The target is a blue (type 1) copper domain-containing protein from Sulfobacillus.

Target sequence: MDQHLQSATSTHFTHFAMTPPPDASVDSQENRIIFHNQHVQMDVAALSREFSDVMFHIGGLDDPRIIIPLGSDVTVNFQNQDTANPHGWRLIADKPPFQNPQSAAHKPLAFVGSEVGVTNPQESGQAHFTANQAGIYTYICPVSEDGGIGLYGIFEVSPSH

Starting minibinder: SDEALFRRAAAIFEATADKPLKVQEDTAEKLIEKIRADKGSPETLAYLEEKKREVEARMRAAQ

This is the structural model for those sequences.
């Protein structure tokens, strides 16, 4: 299937963030996505299903561990697929648990540009950053009060050889 | 309150029933960490630890 480029105004595609990212291995048994080159493109949906889903969707997985090579140029394409609440996506160095996940809005970014700001229901945003320091980071929604229970995961920047 | 924390944790875990087992395990662990950090009751922790063990057993059986 040819890769399909869509305008940022197309917010209702049912398959957004449900297919494997380019050049990545998706492991549903380990809930993990490993990117294999330094040009990372990652589609992220904030989905709060009516009564139960407080998770990000990435590559068809729910709040997965993300592993990328050190030095990667990262593009995050974010869609807020919630019908009622705003969401965001922020990469920070702090580790769970988060007693108040909204405090993540005030913590330093892991990398310059490593956030998508407050995004209204059914709207989209982007982040662009270079992951230039190896380590274990957290991606989290700093907007929803449920971000300390879901809407967060592990973002690992792994040394490349 | 402890009762409110228990009800919310149980509801969130039970809402994962249609998700892959690894997601159920991850959710149970996130809830356990949250309840420990909030100094929740031993009863709430025991419930979540039992659910995590049940999920892990199902994961082993599925391999």

All structures and effects described here come from computation, not experiment.

## Mutant 1: D26K

D26K probably binds far more loosely than the starting design, our initial reference. In helix 2, binder D26 hydrogen-bonds to target N31, whereas the mutant cannot be placed reliably. Lysine is longer, oppositely charged and unable to accept a hydrogen bond, and any of these differences could matter.

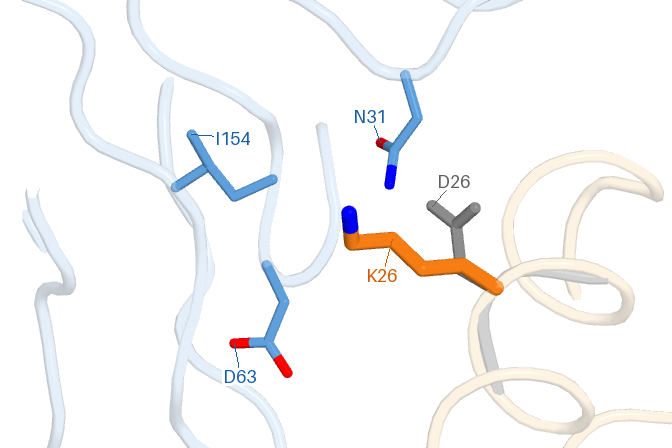
D26K overlaid on the reference pose near target N31 and D63, with the old side chain gray, the new one orange and target residues blue. Here and below, any dashes link polar atoms that lie close in one sampled model; a bond that most other predictions lack is treated as absent in the text.

## Mutant 2: V23T

Were the binder to take on V23T, predicted binding would improve. In helix 2, valine rests against target N31. Threonine has much the same shape, but its hydroxyl allows a hydrogen bond to that residue, which likely explains the gain. This mutant becomes the reference.

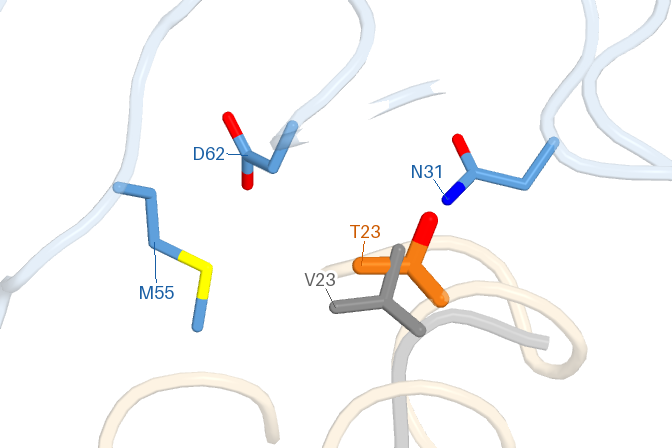
V23T beside target N31, M55 and D62.

## Mutant 3: K22L/K52L

K22L/K52L brings a probable large impairment. Binder K22, in helix 2, lies against target Q29, E30 and N31, while binder K52, in helix 3, has no lasting contact. The mutant has no dependable bound arrangement. Position 22 is the likelier cause, though the swaps are not separated.

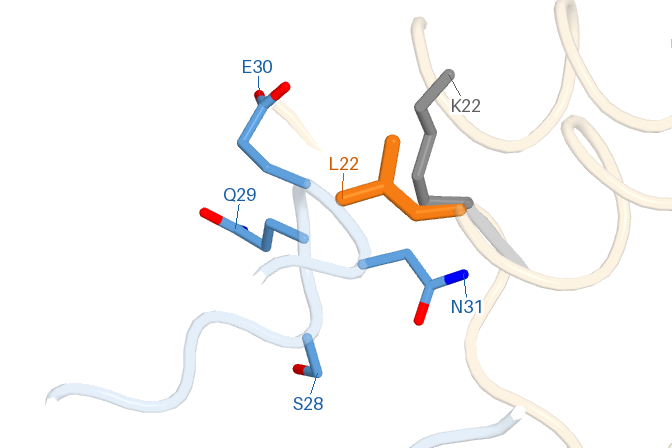
K22L overlaid on the reference pose near target Q29, E30 and N31.

## Mutant 4: A15L/K19Y

A15L/K19Y is predicted to render binding much weaker. Binder A15, in helix 1, makes a backbone hydrogen bond to target R49, and binder K19, in the following loop, forms a salt bridge with target D62. The mutant's placement is uncertain; added bulk, lost charge or both may be responsible.

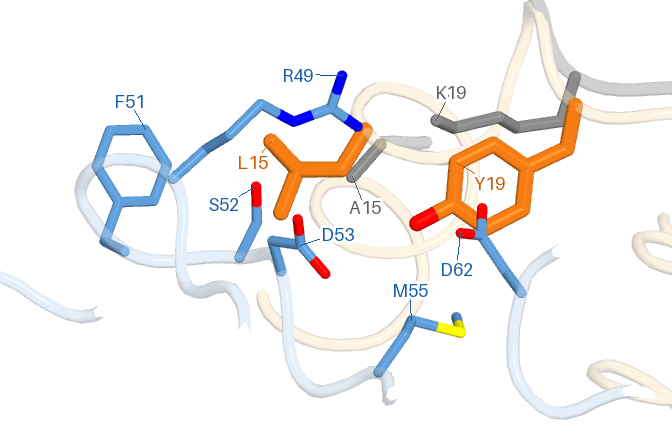
A15L/K19Y overlaid on the reference pose near target R49, S52 and D62.

## Mutant 5: K22E

If K22E is made, the binder is expected to bind far worse. No convincing complex emerges. The original lysine lies against target E30, so a glutamate here plausibly meets charge repulsion.

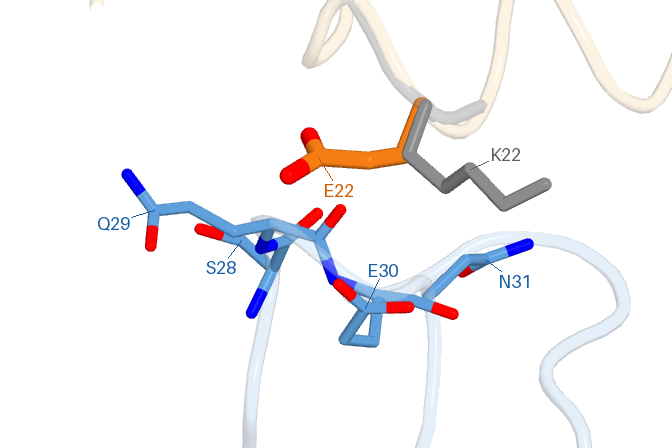
K22E overlaid on the reference pose near target Q29, E30 and N31.

## Mutant 6: T16I

T16I is probably indistinguishable from the reference. In helix 1, threonine only grazes target M55, whereas isoleucine settles against it, and binder R8 gains contact with target I149. The extra packing brings no evident benefit, and the swap is not kept.

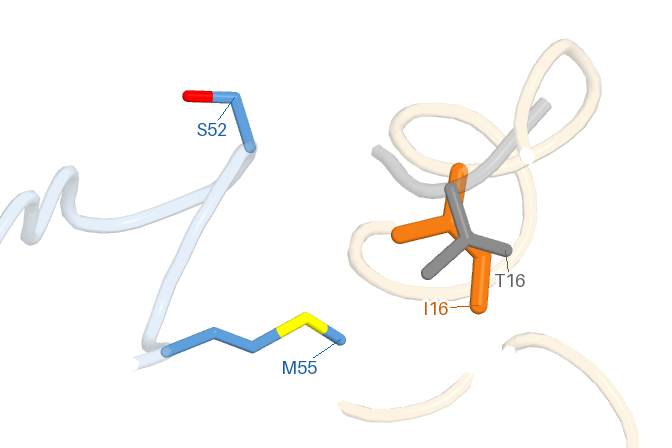
T16I beside target S52 and M55.

## Mutant 7: K34D

Were the binder to adopt K34D, the computed result would be better binding. In helix 2, lysine hydrogen-bonds to the backbone of target F98 and Q99 and touches I149. Aspartate instead bonds to target Y152 and the G150 backbone, nestling among P101, I149 and Y152. Binder K30 and L31 now touch target G150, and binder I12 shifts from target I149 to L151. The short carboxylate seems to let this target loop sit closer. K34D joins the reference.

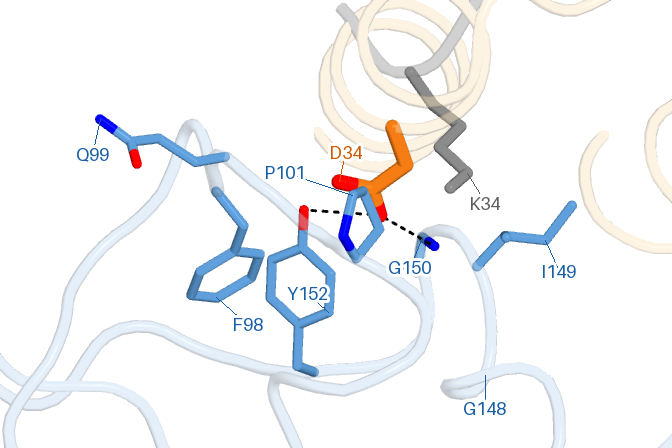
K34D among target F98, Q99, P101, I149, G150 and Y152.

## Mutant 8: R8Q

R8Q means a probable severe loss of binding. From helix 1, arginine forms salt bridges with target D53 and D146. Neutral glutamine cannot make these bridges, which may be why the mutant finds no well-defined position on the target.

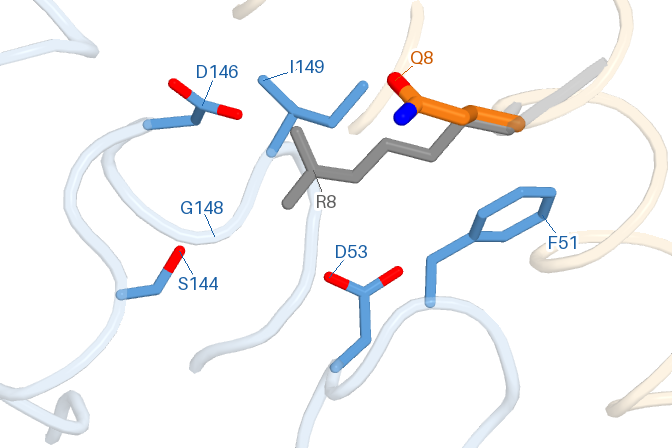
R8Q overlaid on the reference pose near target D53 and D146.

## Mutant 9: T23A

T23A renders modelled binding far weaker. Alanine still touches target N31 but loses the hydrogen bond, supporting the view that threonine's hydroxyl matters more than contact alone.

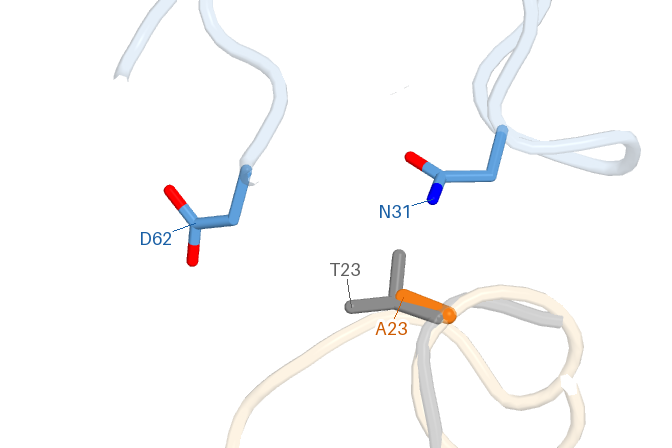
T23A beside target N31 and D62.

## Mutant 10: E33W/R58K

If E33W/R58K is made, the binder is predicted to bind better. In helix 2, glutamate touches target P97, while tryptophan covers both P96 and P97. Binder D34 gains contact with target G148, and binder L31 leaves target G150. Position 58, in helix 3, has no consistent contact before or after. Aromatic rings stack well on proline, a plausible explanation, but neither swap is tested alone. Both enter the reference.

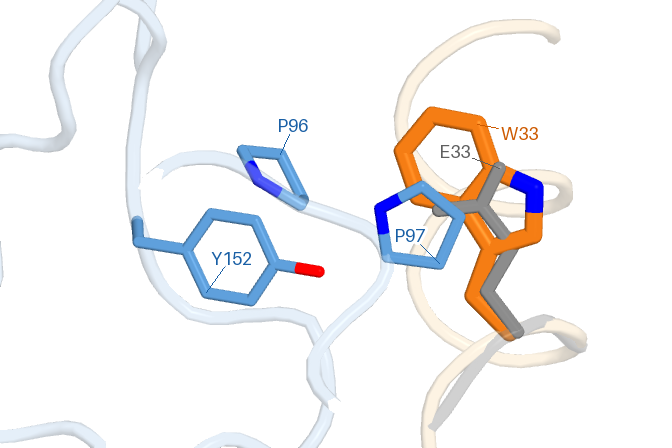
E33W beside target P96, P97 and Y152.

## Mutant 11: K22G/W33F

K22G/W33F probably binds much more loosely than the reference, and its bound position is unresolved. Glycine removes the side chain lying along target Q29, E30 and N31 and may destabilize helix 2. Phenylalanine offers target P96 and P97 a smaller ring. The result with K22E casts suspicion on position 22 without clearing W33F.

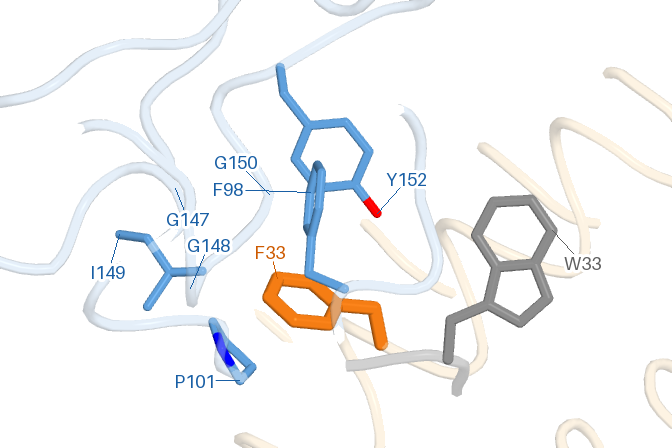
W33F overlaid on the reference pose near target F98, P101 and Y152.

## Mutant 12: T23Q

Were the binder to take on T23Q, a large loss of binding would be expected. Glutamine touches target N31 and D62, but its hydrogen bond goes to the D62 backbone instead of N31. Binder K22 also loses contact with target N31. The longer side chain apparently overshoots the useful partner.

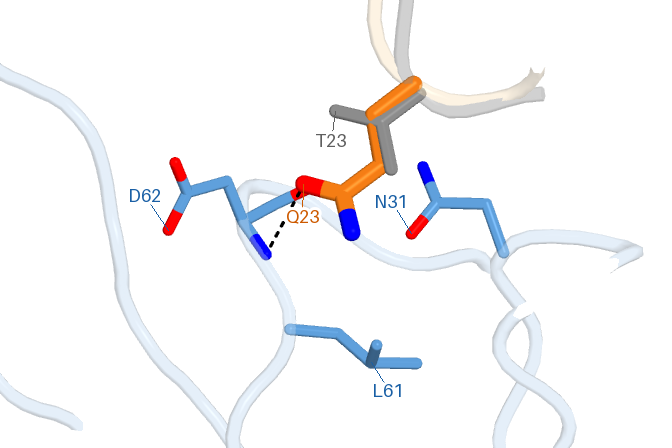
T23Q beside target N31, L61 and D62.

## Mutant 13: R8E/D34E

For R8E/D34E, the probable outcome is a large impairment. No reliable complex is obtained. R8E puts an acid where arginine paired with target D53 and D146, while D34E lengthens a side chain fitted against target G150 and Y152. Given R8Q, losing the arginine could suffice, so the effect of D34E remains unknown.

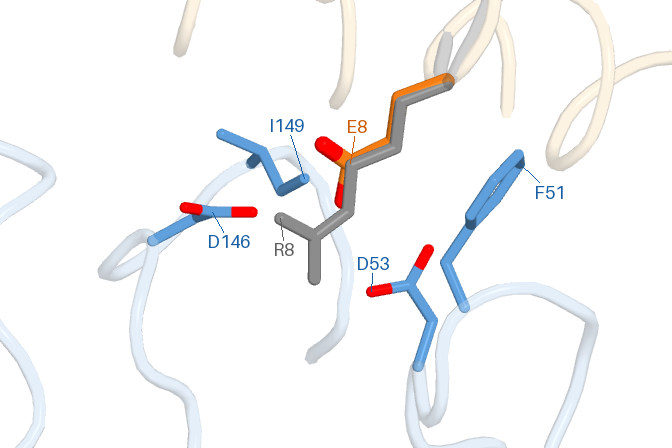
R8E overlaid on the reference pose near target D53 and D146.

## Mutant 14: K19R/M59R

K19R/M59R leaves predicted binding about the same. Binder R19 preserves the salt bridge to target D62 and adds a hydrogen bond to the G60 backbone. In helix 3, binder R59 pairs with target E30, where methionine had no stable partner. Binder T16 gains contact with target M55, while binder D34 loses target G148. The contacts do not show why the new bonds bring no net gain, and neither swap is kept.

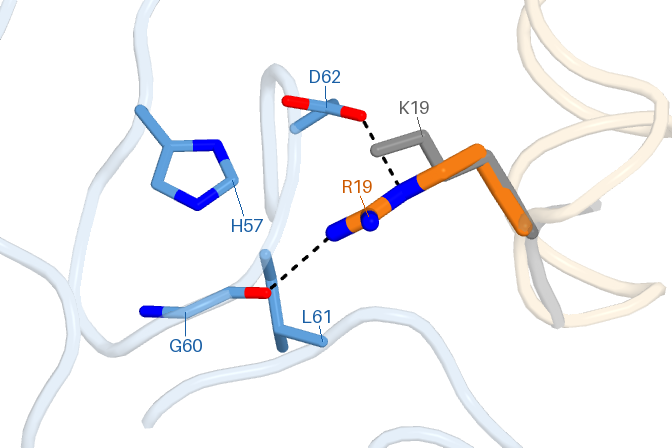
K19R beside target G60 and D62.

## Mutant 15: R8N

If R8N is made, computed binding is far worse. Asparagine merely brushes target F51 and S52, and the salt bridges to D53 and D146 vanish, which is the likely cause. Binder D34 also loses target P101, and binder K19 comes near the similarly charged target R49.

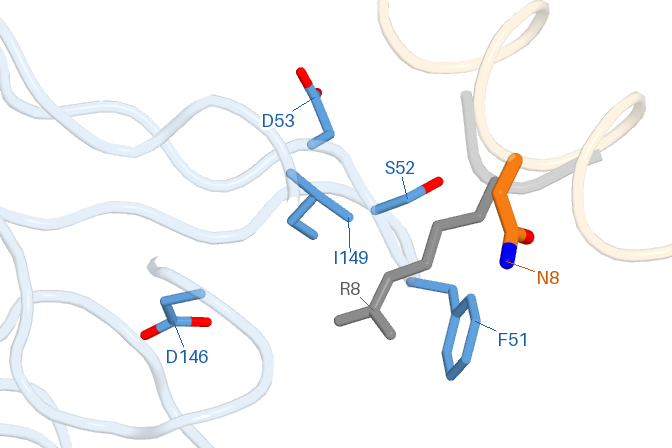
R8N near target F51, S52, D53 and D146.

## Mutant 16: R7I/I12R

R7I/I12R probably binds about as tightly as the reference. In helix 1, binder I7 rests on target F51, which arginine scarcely reached. Binder R12 keeps isoleucine's contacts with target D53 and L151, adding salt bridges to D53 and D146 and a hydrogen bond to the I149 backbone. Binder L31 regains target G150, but binder R8 and D34 lose packing against target D146 and G148, respectively. The new arginine may compete for acids already served by binder R8. The reference stands.

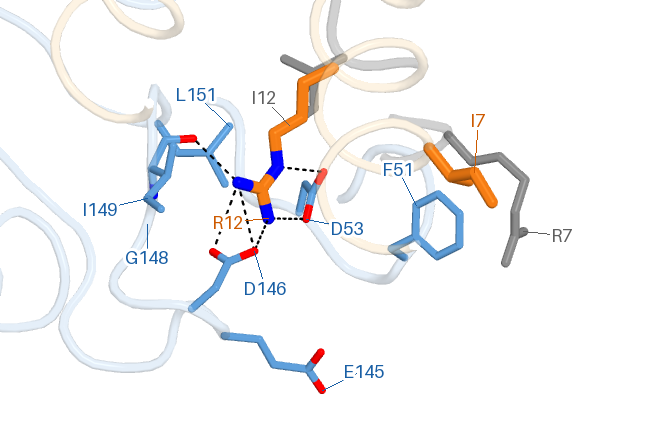
R7I/I12R beside target F51, D53, D146, I149 and L151.

## What the target favors

The best design is mutant 10, carrying V23T/E33W/K34D/R58K, and it is predicted to bind far better than the start.

Final sequence: SDEALFRRAAAIFEATADKPLKTQEDTAEKLIWDIRADKGSPETLAYLEEKKREVEAKMRAAQ

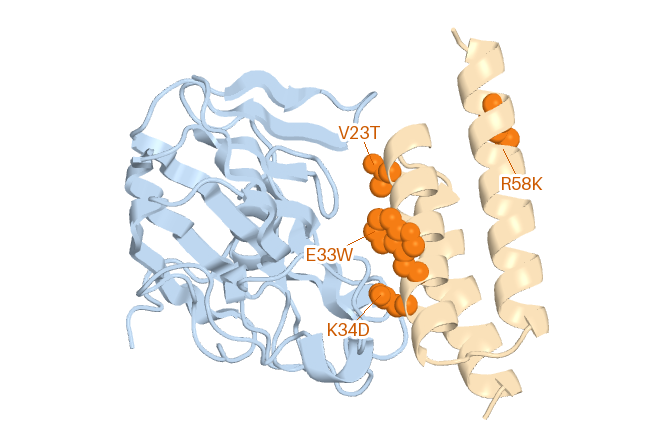
The final complex, with the target pale blue, the binder pale orange and side chains that differ from the start as orange spheres.

The predictions favor short hydrogen-bonding side chains along binder helix 2: threonine at 23 and aspartate at 26 for target N31, and aspartate at 34 for target G150 and Y152, whose backbone also bonds to binder K30. Tryptophan at 33 appears to suit target P96 and P97, although its contribution is not isolated.

They also favor positive charges facing the target's acids: binder R8 at target D53 and D146, binder K22 beside target E30, and lysine or arginine at binder position 19 for target D62. They argue against removing or reversing these charges, placing lysine at 26, or trading threonine at 23 for the smaller alanine or longer glutamine. Extra contacts from binder positions 7, 12, 16 and 59 bring no predicted advantage in the combinations tried.